Client: The site on this serine protease inhibitor from Crepidotus variabilis is mostly loop, rich in prolines and hydrophobic side chains, with few charges. How does a minibinder grip such a surface?

The target sequence: MAPLPDGRYIIQSVSAKKFIGRSPREDLSLNPKRVMLLPEGIRAPFFEVKSSGSGYKILAGGNPTAEFDRSLWAILLDRPPAEEWKIQAIPQSGPNRYIITKPNGFEGWVLPLDDPETQIAVRPLIIGPSEPPFYPPNQLWEIRPYN

The 68-residue starting binder: NPYKTWEEAFKAMPPEDANDYVKFFLKKLSLKEAKELFEVVKRVTKEYPEKYKKYVDLKEAEEVLKEK

Folding the sequences together gives this model.
């Protein structure tokens, strides 16, 4: 089906019903920055989603995202290289429901705990052998245009 | 789909998350398939009790299954 058009989006964990993004209280270093579950009451930051190759670059706070050490980071110094994420609609789970994976379609964005400031993990997605497959809500993302 | 059986899918779950994943799948599946998953969970947790006993609540899973 139709991919996401390039643009600005807010991303919400389906399981926690909270937005994700970079911390509003980051240090000033150029070290990678965590992409994490945000507490309630924070205005949703936007991600820039931009077609790149056969997938997408996803930028948090203006910096591209990548997996490092099984976690999701915003990369300030081009190390590690930015990921070209695959964004797939999962219509059986409802409208605006997506999984976000590495190009292999297997490892993807997972919320491991619903505690505030939990960093988003990049792990093999857990699905059963059913058809159609069902995705646990901590692996599902609501992606909506930023207004 | 990387998993061909419920045993493969269950064993892929991190043990500390398995209870929540199992409850989710039991609720979504048909009764027939949910019974299959429950029997897998029961068998595997008995085979590897050190890995699963702290995390997986078979009584709670059975209650979810009975509500179907």
């Amino acid at each position: 089906m139709a991919p996401l058009p390039d643009g600005r989006y807010i991303i919400q964990s389906v399981s926690a019903k909270k937005f994700i993004g970079r911390s509003p209280r980051e240090d000033l270093s150029l070290n990678p920055k965590r992409v994490m579950l945000l507490p309630e009451g924070i205005r949703a930051p936007f991600f820039e989603v931009k077609s790149s190759g056969s997938g997408y670059k996803i930028l948090a706070g203006g910096n591209p995202t990548a997996e490092f050490d099984r976690s999701l980071w915003a990369i300030l110094l081009d190390r590690p290289p930015a990921e070209e994420w695959k964004i797939q609609a999962i219509p059986q789970s409802g409208p605006n429901r997506y999984i976000i994976t590495k190009p292999n379609g297997f490892e993807g964005w997972v919320l491991p705990l619903d505690d505030p400031e939990t960093q988003i993990a990049v792990r093999p997605l857990i699905i059963g052998p059913s058809e159609p497959p069902f995705y646990p809500p901590n692996q599902l993302w609501e992606i909506r245009p930023y207004n | 789909n990387p998993y061909k059986t419920w045993e493969e899918a269950f064993k892929a779950m991190p043990p500390e998350d398995a209870n929540d994943y199992v409850k989710f799948f039991l609720k979504k599946l048909s009764l027939k398939e949910a019974k299959e998953l429950f029997e897998v969970v029961k068998r595997v947790t008995k085979e590897y009790p050190e890995k699963y006993k702290k995390y997986v609540d078979l009584k709670e899973a059975e209650e979810v299954l009975k509500e179907k």

Consultant: Generally by fitting nonpolar surfaces together and pairing with exposed polar groups. Every structure and outcome here is a computed prediction, judged at the interface, rather than a measurement.

Client: Take L29A/Y48H, both in binder loops. L29 grazes target S130, and Y48 has no stable target contact.

Consultant: Predicted binding is stronger, so this becomes the running best. A29 brushes target F134, while H48 makes no lasting contact. Binder Y3 gains a hydrogen bond to the target L125 backbone, and binder E33 gains one to target S130. The smaller residue at 29 may let the binder settle, but neither mutation is isolated here.

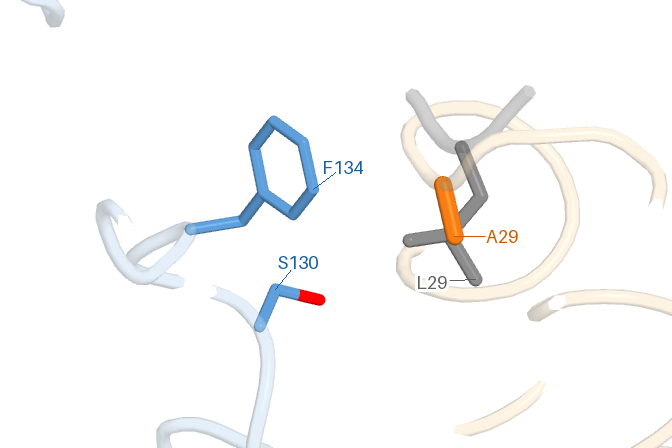
L29A beside target S130 and F134, with the old side chain gray, the new one orange and target residues blue. Dashes in these pictures mark polar contacts in a single prediction; the text follows the consensus of the predictions, so the two can differ.

Client: What about F24M? This phenylalanine in helix 2 lies against target F134, Y135, P136 and P137.

Consultant: The variant is far inferior by the score. Methionine keeps only the two prolines, and the new hydrogen bonds from binder Y3 and E33 disappear. A flexible chain probably cannot cover this patch as a flat ring does.

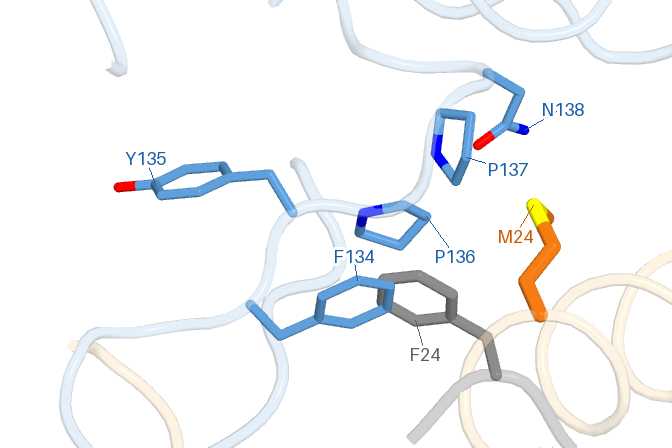
F24M with target F134, Y135, P136, P137 and N138.

Client: And A12P, in helix 1, where alanine just reaches target I126?

Consultant: Predicted binding is much weaker. Proline keeps that light touch, but binder N1 leaves target I127, and the same Y3 and E33 bonds are lost. Lacking a backbone NH, proline likely distorts the helix.

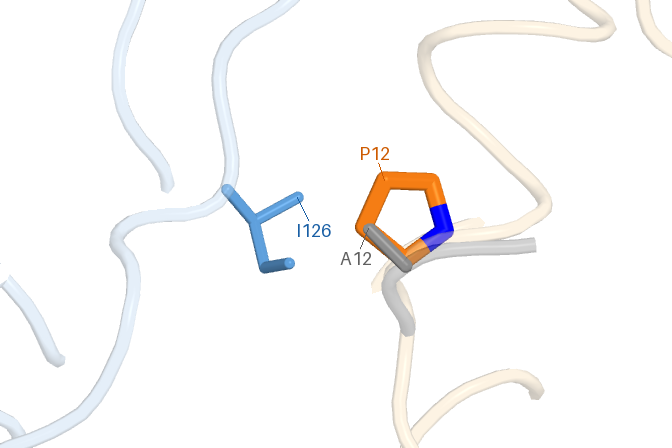
A12P beside target I126.

Client: K28, in helix 2, rests on target F134. What does K28R do?

Consultant: It is inferior by the score. Arginine keeps the positive charge and rests on the same ring, so the contacts do not explain the loss.

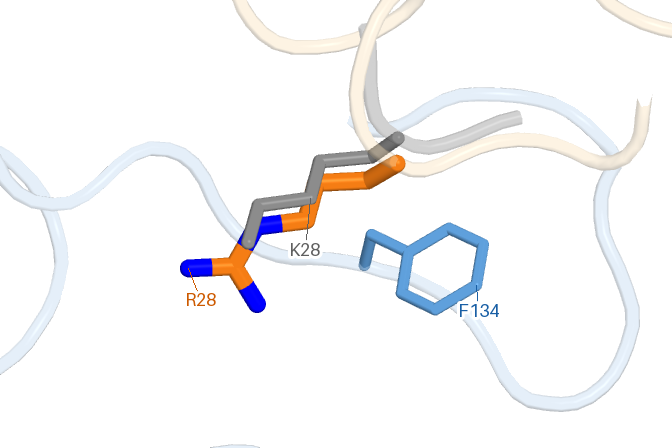
K28R beside target F134.

Client: How does F24I fare, replacing the ring that covers target F134 through P137?

Consultant: It is predicted to bind far more weakly, and no reliable bound arrangement emerges. Isoleucine is hydrophobic but short and branched near the backbone. Together with methionine, it suggests that greasiness alone is insufficient here.

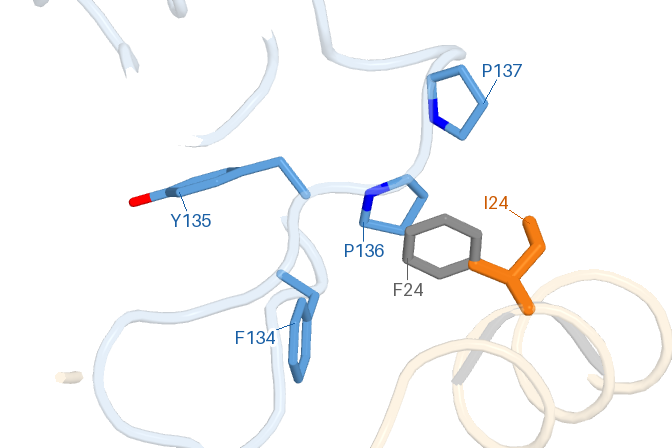
F24I, laid onto the earlier design's pose, with target F134, Y135, P136 and P137.

Client: F25, also in helix 2, contacts target I126, I127, G128, F134 and P136. What happens with F25P?

Consultant: By the score it is far inferior, and the binder cannot be placed with confidence. Proline removes a ring that bridges two stretches of the target loop, and probably disrupts the helix too.

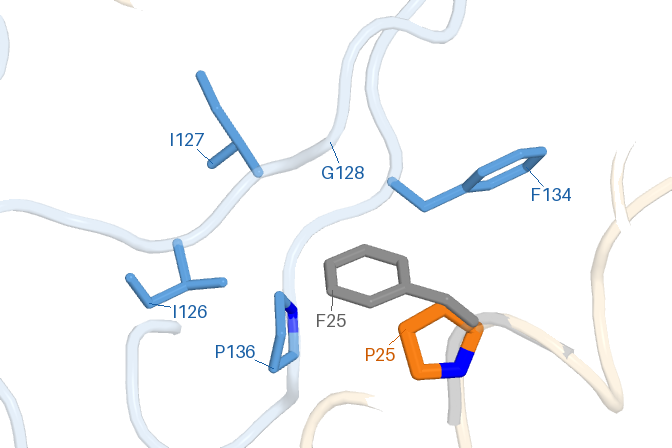
F25P, laid onto the earlier design's pose, with target I126, I127, G128, F134 and P136.

Client: What about A12I, at the alanine that skims target I126?

Consultant: Predicted binding is essentially unchanged, and the running best keeps alanine. Isoleucine packs against target P124 and I126, while binder F25 loses target G128. The gains and losses may cancel.

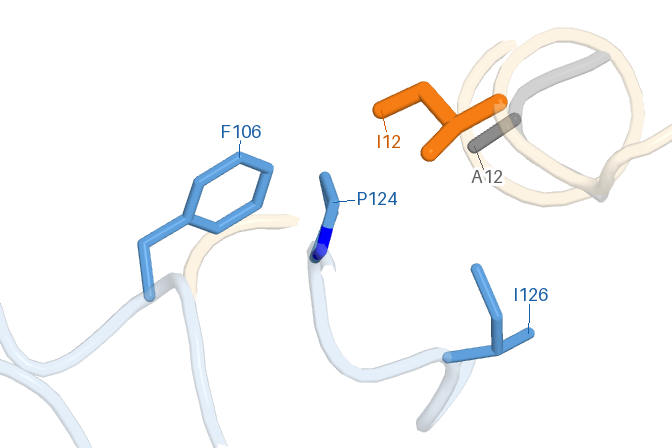
A12I with target F106, P124 and I126.

Client: Y21, in helix 2, lies on target I126 and P136 and hydrogen-bonds to target N138 and Q139. How does Y21W do?

Consultant: Much weaker binding is predicted, with no dependable pose. Tryptophan lacks the hydroxyl, and its larger ring may not fit the space.

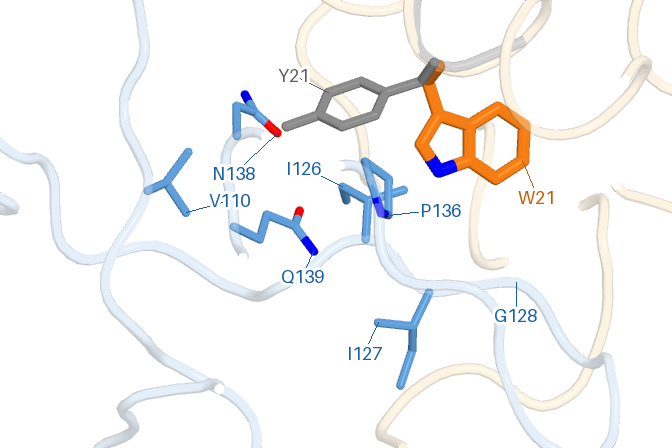
Y21W, laid onto the earlier design's pose, with target residues including I126, P136, N138 and Q139.

Client: And F25W, at the ring between target I126 and F134?

Consultant: That variant is far inferior by the score. Its placement is too uncertain for reading contacts, but the double ring is plausibly too bulky.

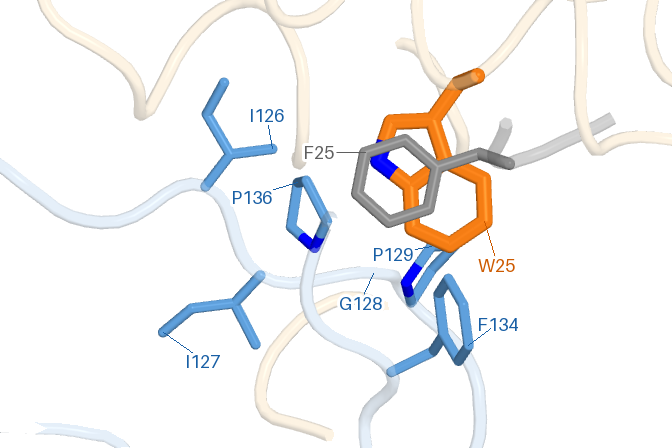
F25W with target I126, I127, G128, P129, F134 and P136.

Client: What of Y21N, replacing the tyrosine that bonds to target N138 and Q139?

Consultant: Predicted binding weakens. Asparagine still touches target I126 and P136 but makes neither hydrogen bond, and binder Y3 loses its backbone bond. Tyrosine seems to hold a polar group at a distance that asparagine cannot reach.

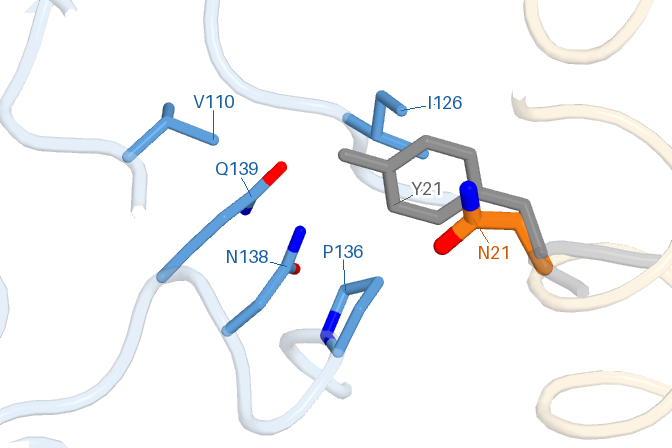
Y21N with target V110, I126, P136, N138 and Q139.

Client: A9, in helix 1, lightly touches target I126, G128 and P129. What does A9V give?

Consultant: A variant superior by the score, which becomes the running best. Valine sits against target G128 and P129, and binder Y3 also reaches that proline, although binder E33 loses its hydrogen bond. The extra methyl groups probably fill a small gap.

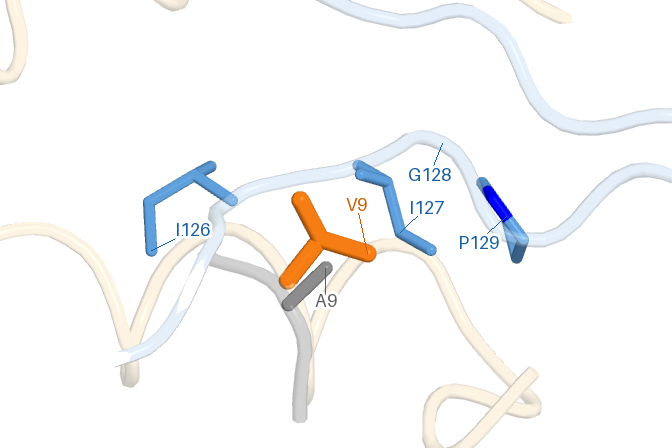
A9V with target I126, I127, G128 and P129.

Client: Consider N1F/F24W. The terminal N1 touches target I127 and bonds to the backbone of target G128 and S130. F24 now covers target Y135, P136 and P137.

Consultant: The pair has weaker predicted binding. F1 keeps target I127 but loses the hydrogen bonds, W24 adds target F134, and binder Y3 leaves target I127 and P129. Losses near the terminus may outweigh the broader ring, but the two effects cannot be separated.

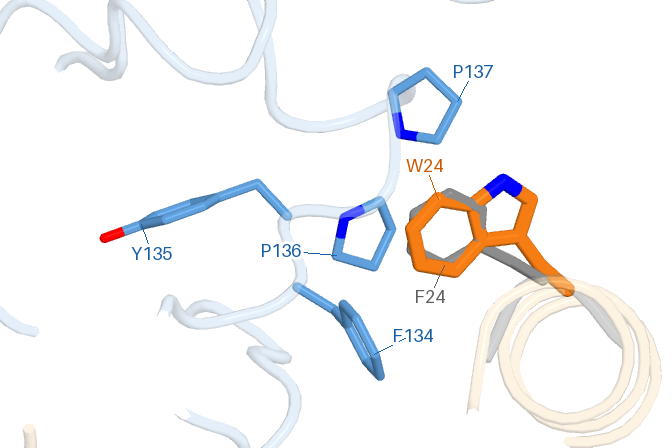
F24W with target F134, Y135, P136 and P137.

Client: F25Y adds a hydroxyl to the ring touching target I126 through G128, F134 and P136. What follows?

Consultant: Predicted binding is far weaker. Tyrosine hydrogen-bonds to the backbone of target G128 and F134, yet stops packing against target I127 and F134, and binder N1 and Y3 lose contacts. Accommodating the hydroxyl probably displaces the ring, at a cost the new bonds do not repay.

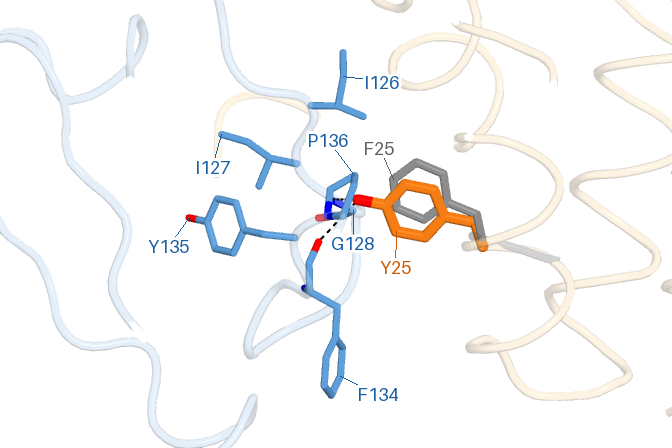
F25Y with target I126, I127, G128, F134, Y135 and P136.

Client: E33, in helix 3, grazes target S130 and F134. What about E33L?

Consultant: By the score, it is greatly inferior. Leucine finds no stable target contact, binder N1 leaves target I127, and binder Y3 leaves target P129. This edge may prefer a polar residue, though the contacts hardly explain so large a drop.

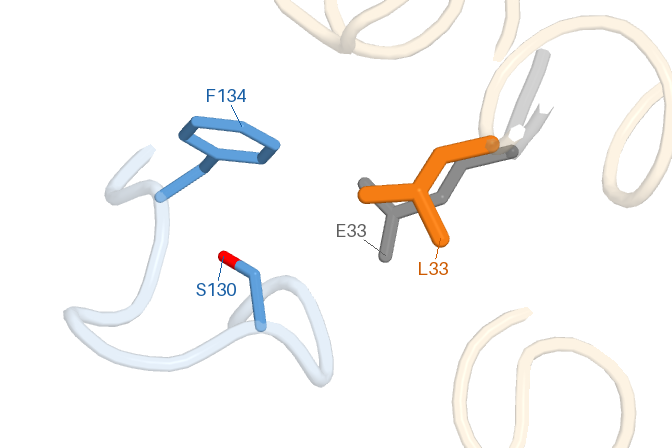
E33L with target S130 and F134.

Client: D17, in helix 2, forms a salt bridge with target R123. How does D17E compare?

Consultant: Stronger binding is predicted, making this the running best. Glutamate keeps the bridge and also leans on target P112, while binder Y21 gains a hydrogen bond to target R123. The extra methylene likely lets the same charge sit more comfortably.

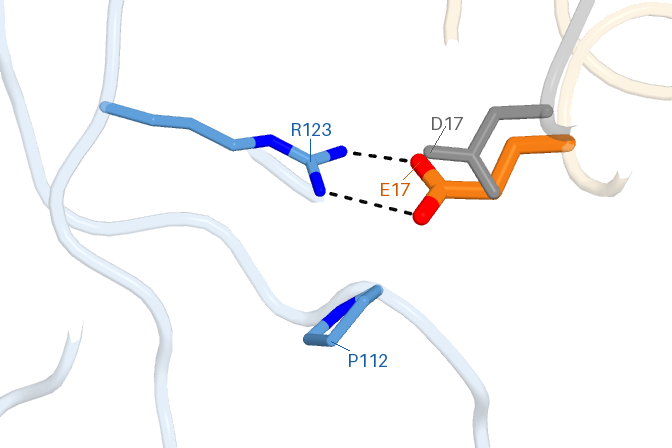
D17E with target P112 and R123.

Client: And E17N, at the glutamate now contacting target P112 and R123?

Consultant: It comes out inferior by the score. Asparagine hydrogen-bonds to target R123 and the target P112 backbone, but the salt bridge goes, as does binder Y21's bond to the arginine. Neutral bonds apparently do not replace the charge pair.

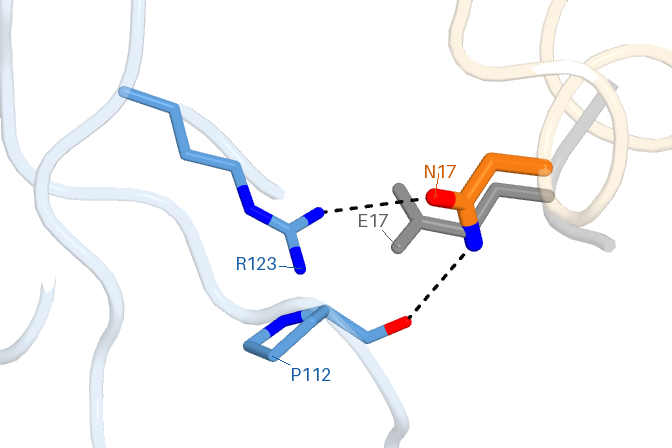
E17N with target P112 and R123.

Client: A29L restores the starting leucine where alanine brushes target F134. What is the result?

Consultant: Predicted binding is weaker. Leucine presses on target F134, but binder Y3 loses target P129 and binder Y21 loses its bond to target Q139. With binder H48 retained, this supports a benefit from alanine itself, perhaps because bulk here shifts the binder.

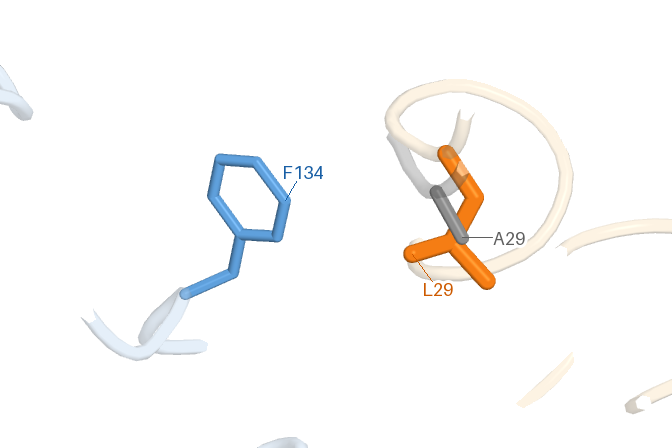
A29L beside target F134.

Client: What does A12I do in the present running best, where alanine still skims target I126?

Consultant: This time it is inferior by the score. Isoleucine packs against target I126, but binder N1, Y3 and Y21 lose contacts with target I127, P129 and Q139, respectively. With binder V9 and E17 present, there may be less freedom to absorb a previously neutral mutation.

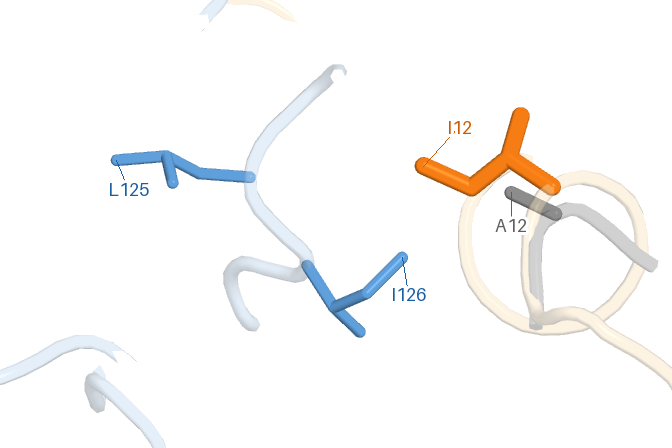
A12I with target L125 and I126.

Client: And F25V, at the ring spanning target I126 through G128, F134 and P136?

Consultant: Far weaker binding is predicted. Valine reaches only target F134, and the interface rearranges, with binder N1 and Y3 each losing a bond to the target backbone. Valine seems too small to span the loop.

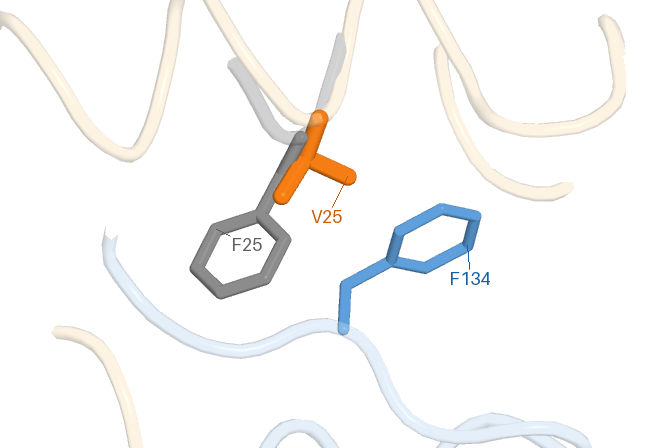
F25V beside target F134, with the old binder laid onto the new pose.

Client: Which design is best overall?

Consultant: The one carrying A9V/D17E/L29A/Y48H. It is far superior to the start by the score, and its interface is predicted with confidence.

Its sequence: NPYKTWEEVFKAMPPEEANDYVKFFLKKASLKEAKELFEVVKRVTKEHPEKYKKYVDLKEAEEVLKEK

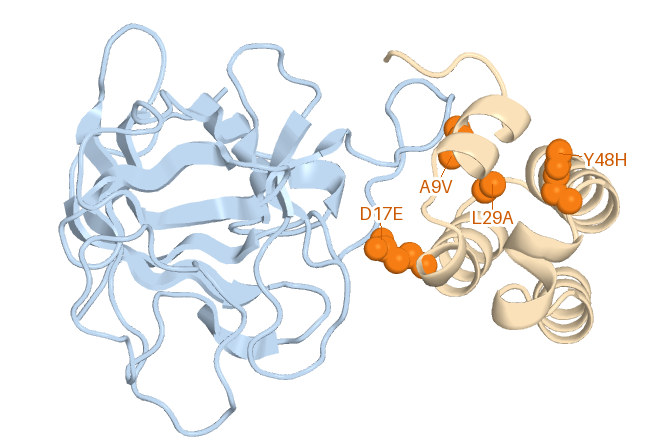
The final complex, with the target pale blue, the binder pale orange and side chains that differ from the start as orange spheres.

Client: So what does this target want from a binder?

Consultant: The predictions favor an aromatic face on binder helix 2: phenylalanine at 25 between target I126 and F134, phenylalanine at 24 over target F134 through P137, and tyrosine at 21 bonding to target R123, N138 and Q139. Beside them, they favor glutamate at 17 for target R123, valine at 9 against target P129, lysine over arginine at 28, alanine at 12 and 29, and glutamate over leucine at 33. Binder N1 and Y3 hold the target backbone through hydrogen bonds, while binder W6 and M13 add packing that no variant tests.

They disfavor proline in the helices, methionine or isoleucine at 24, and resizing or changing the polarity of the side chains at 21 and 25. They also caution against gaining a local contact at the expense of others across the interface.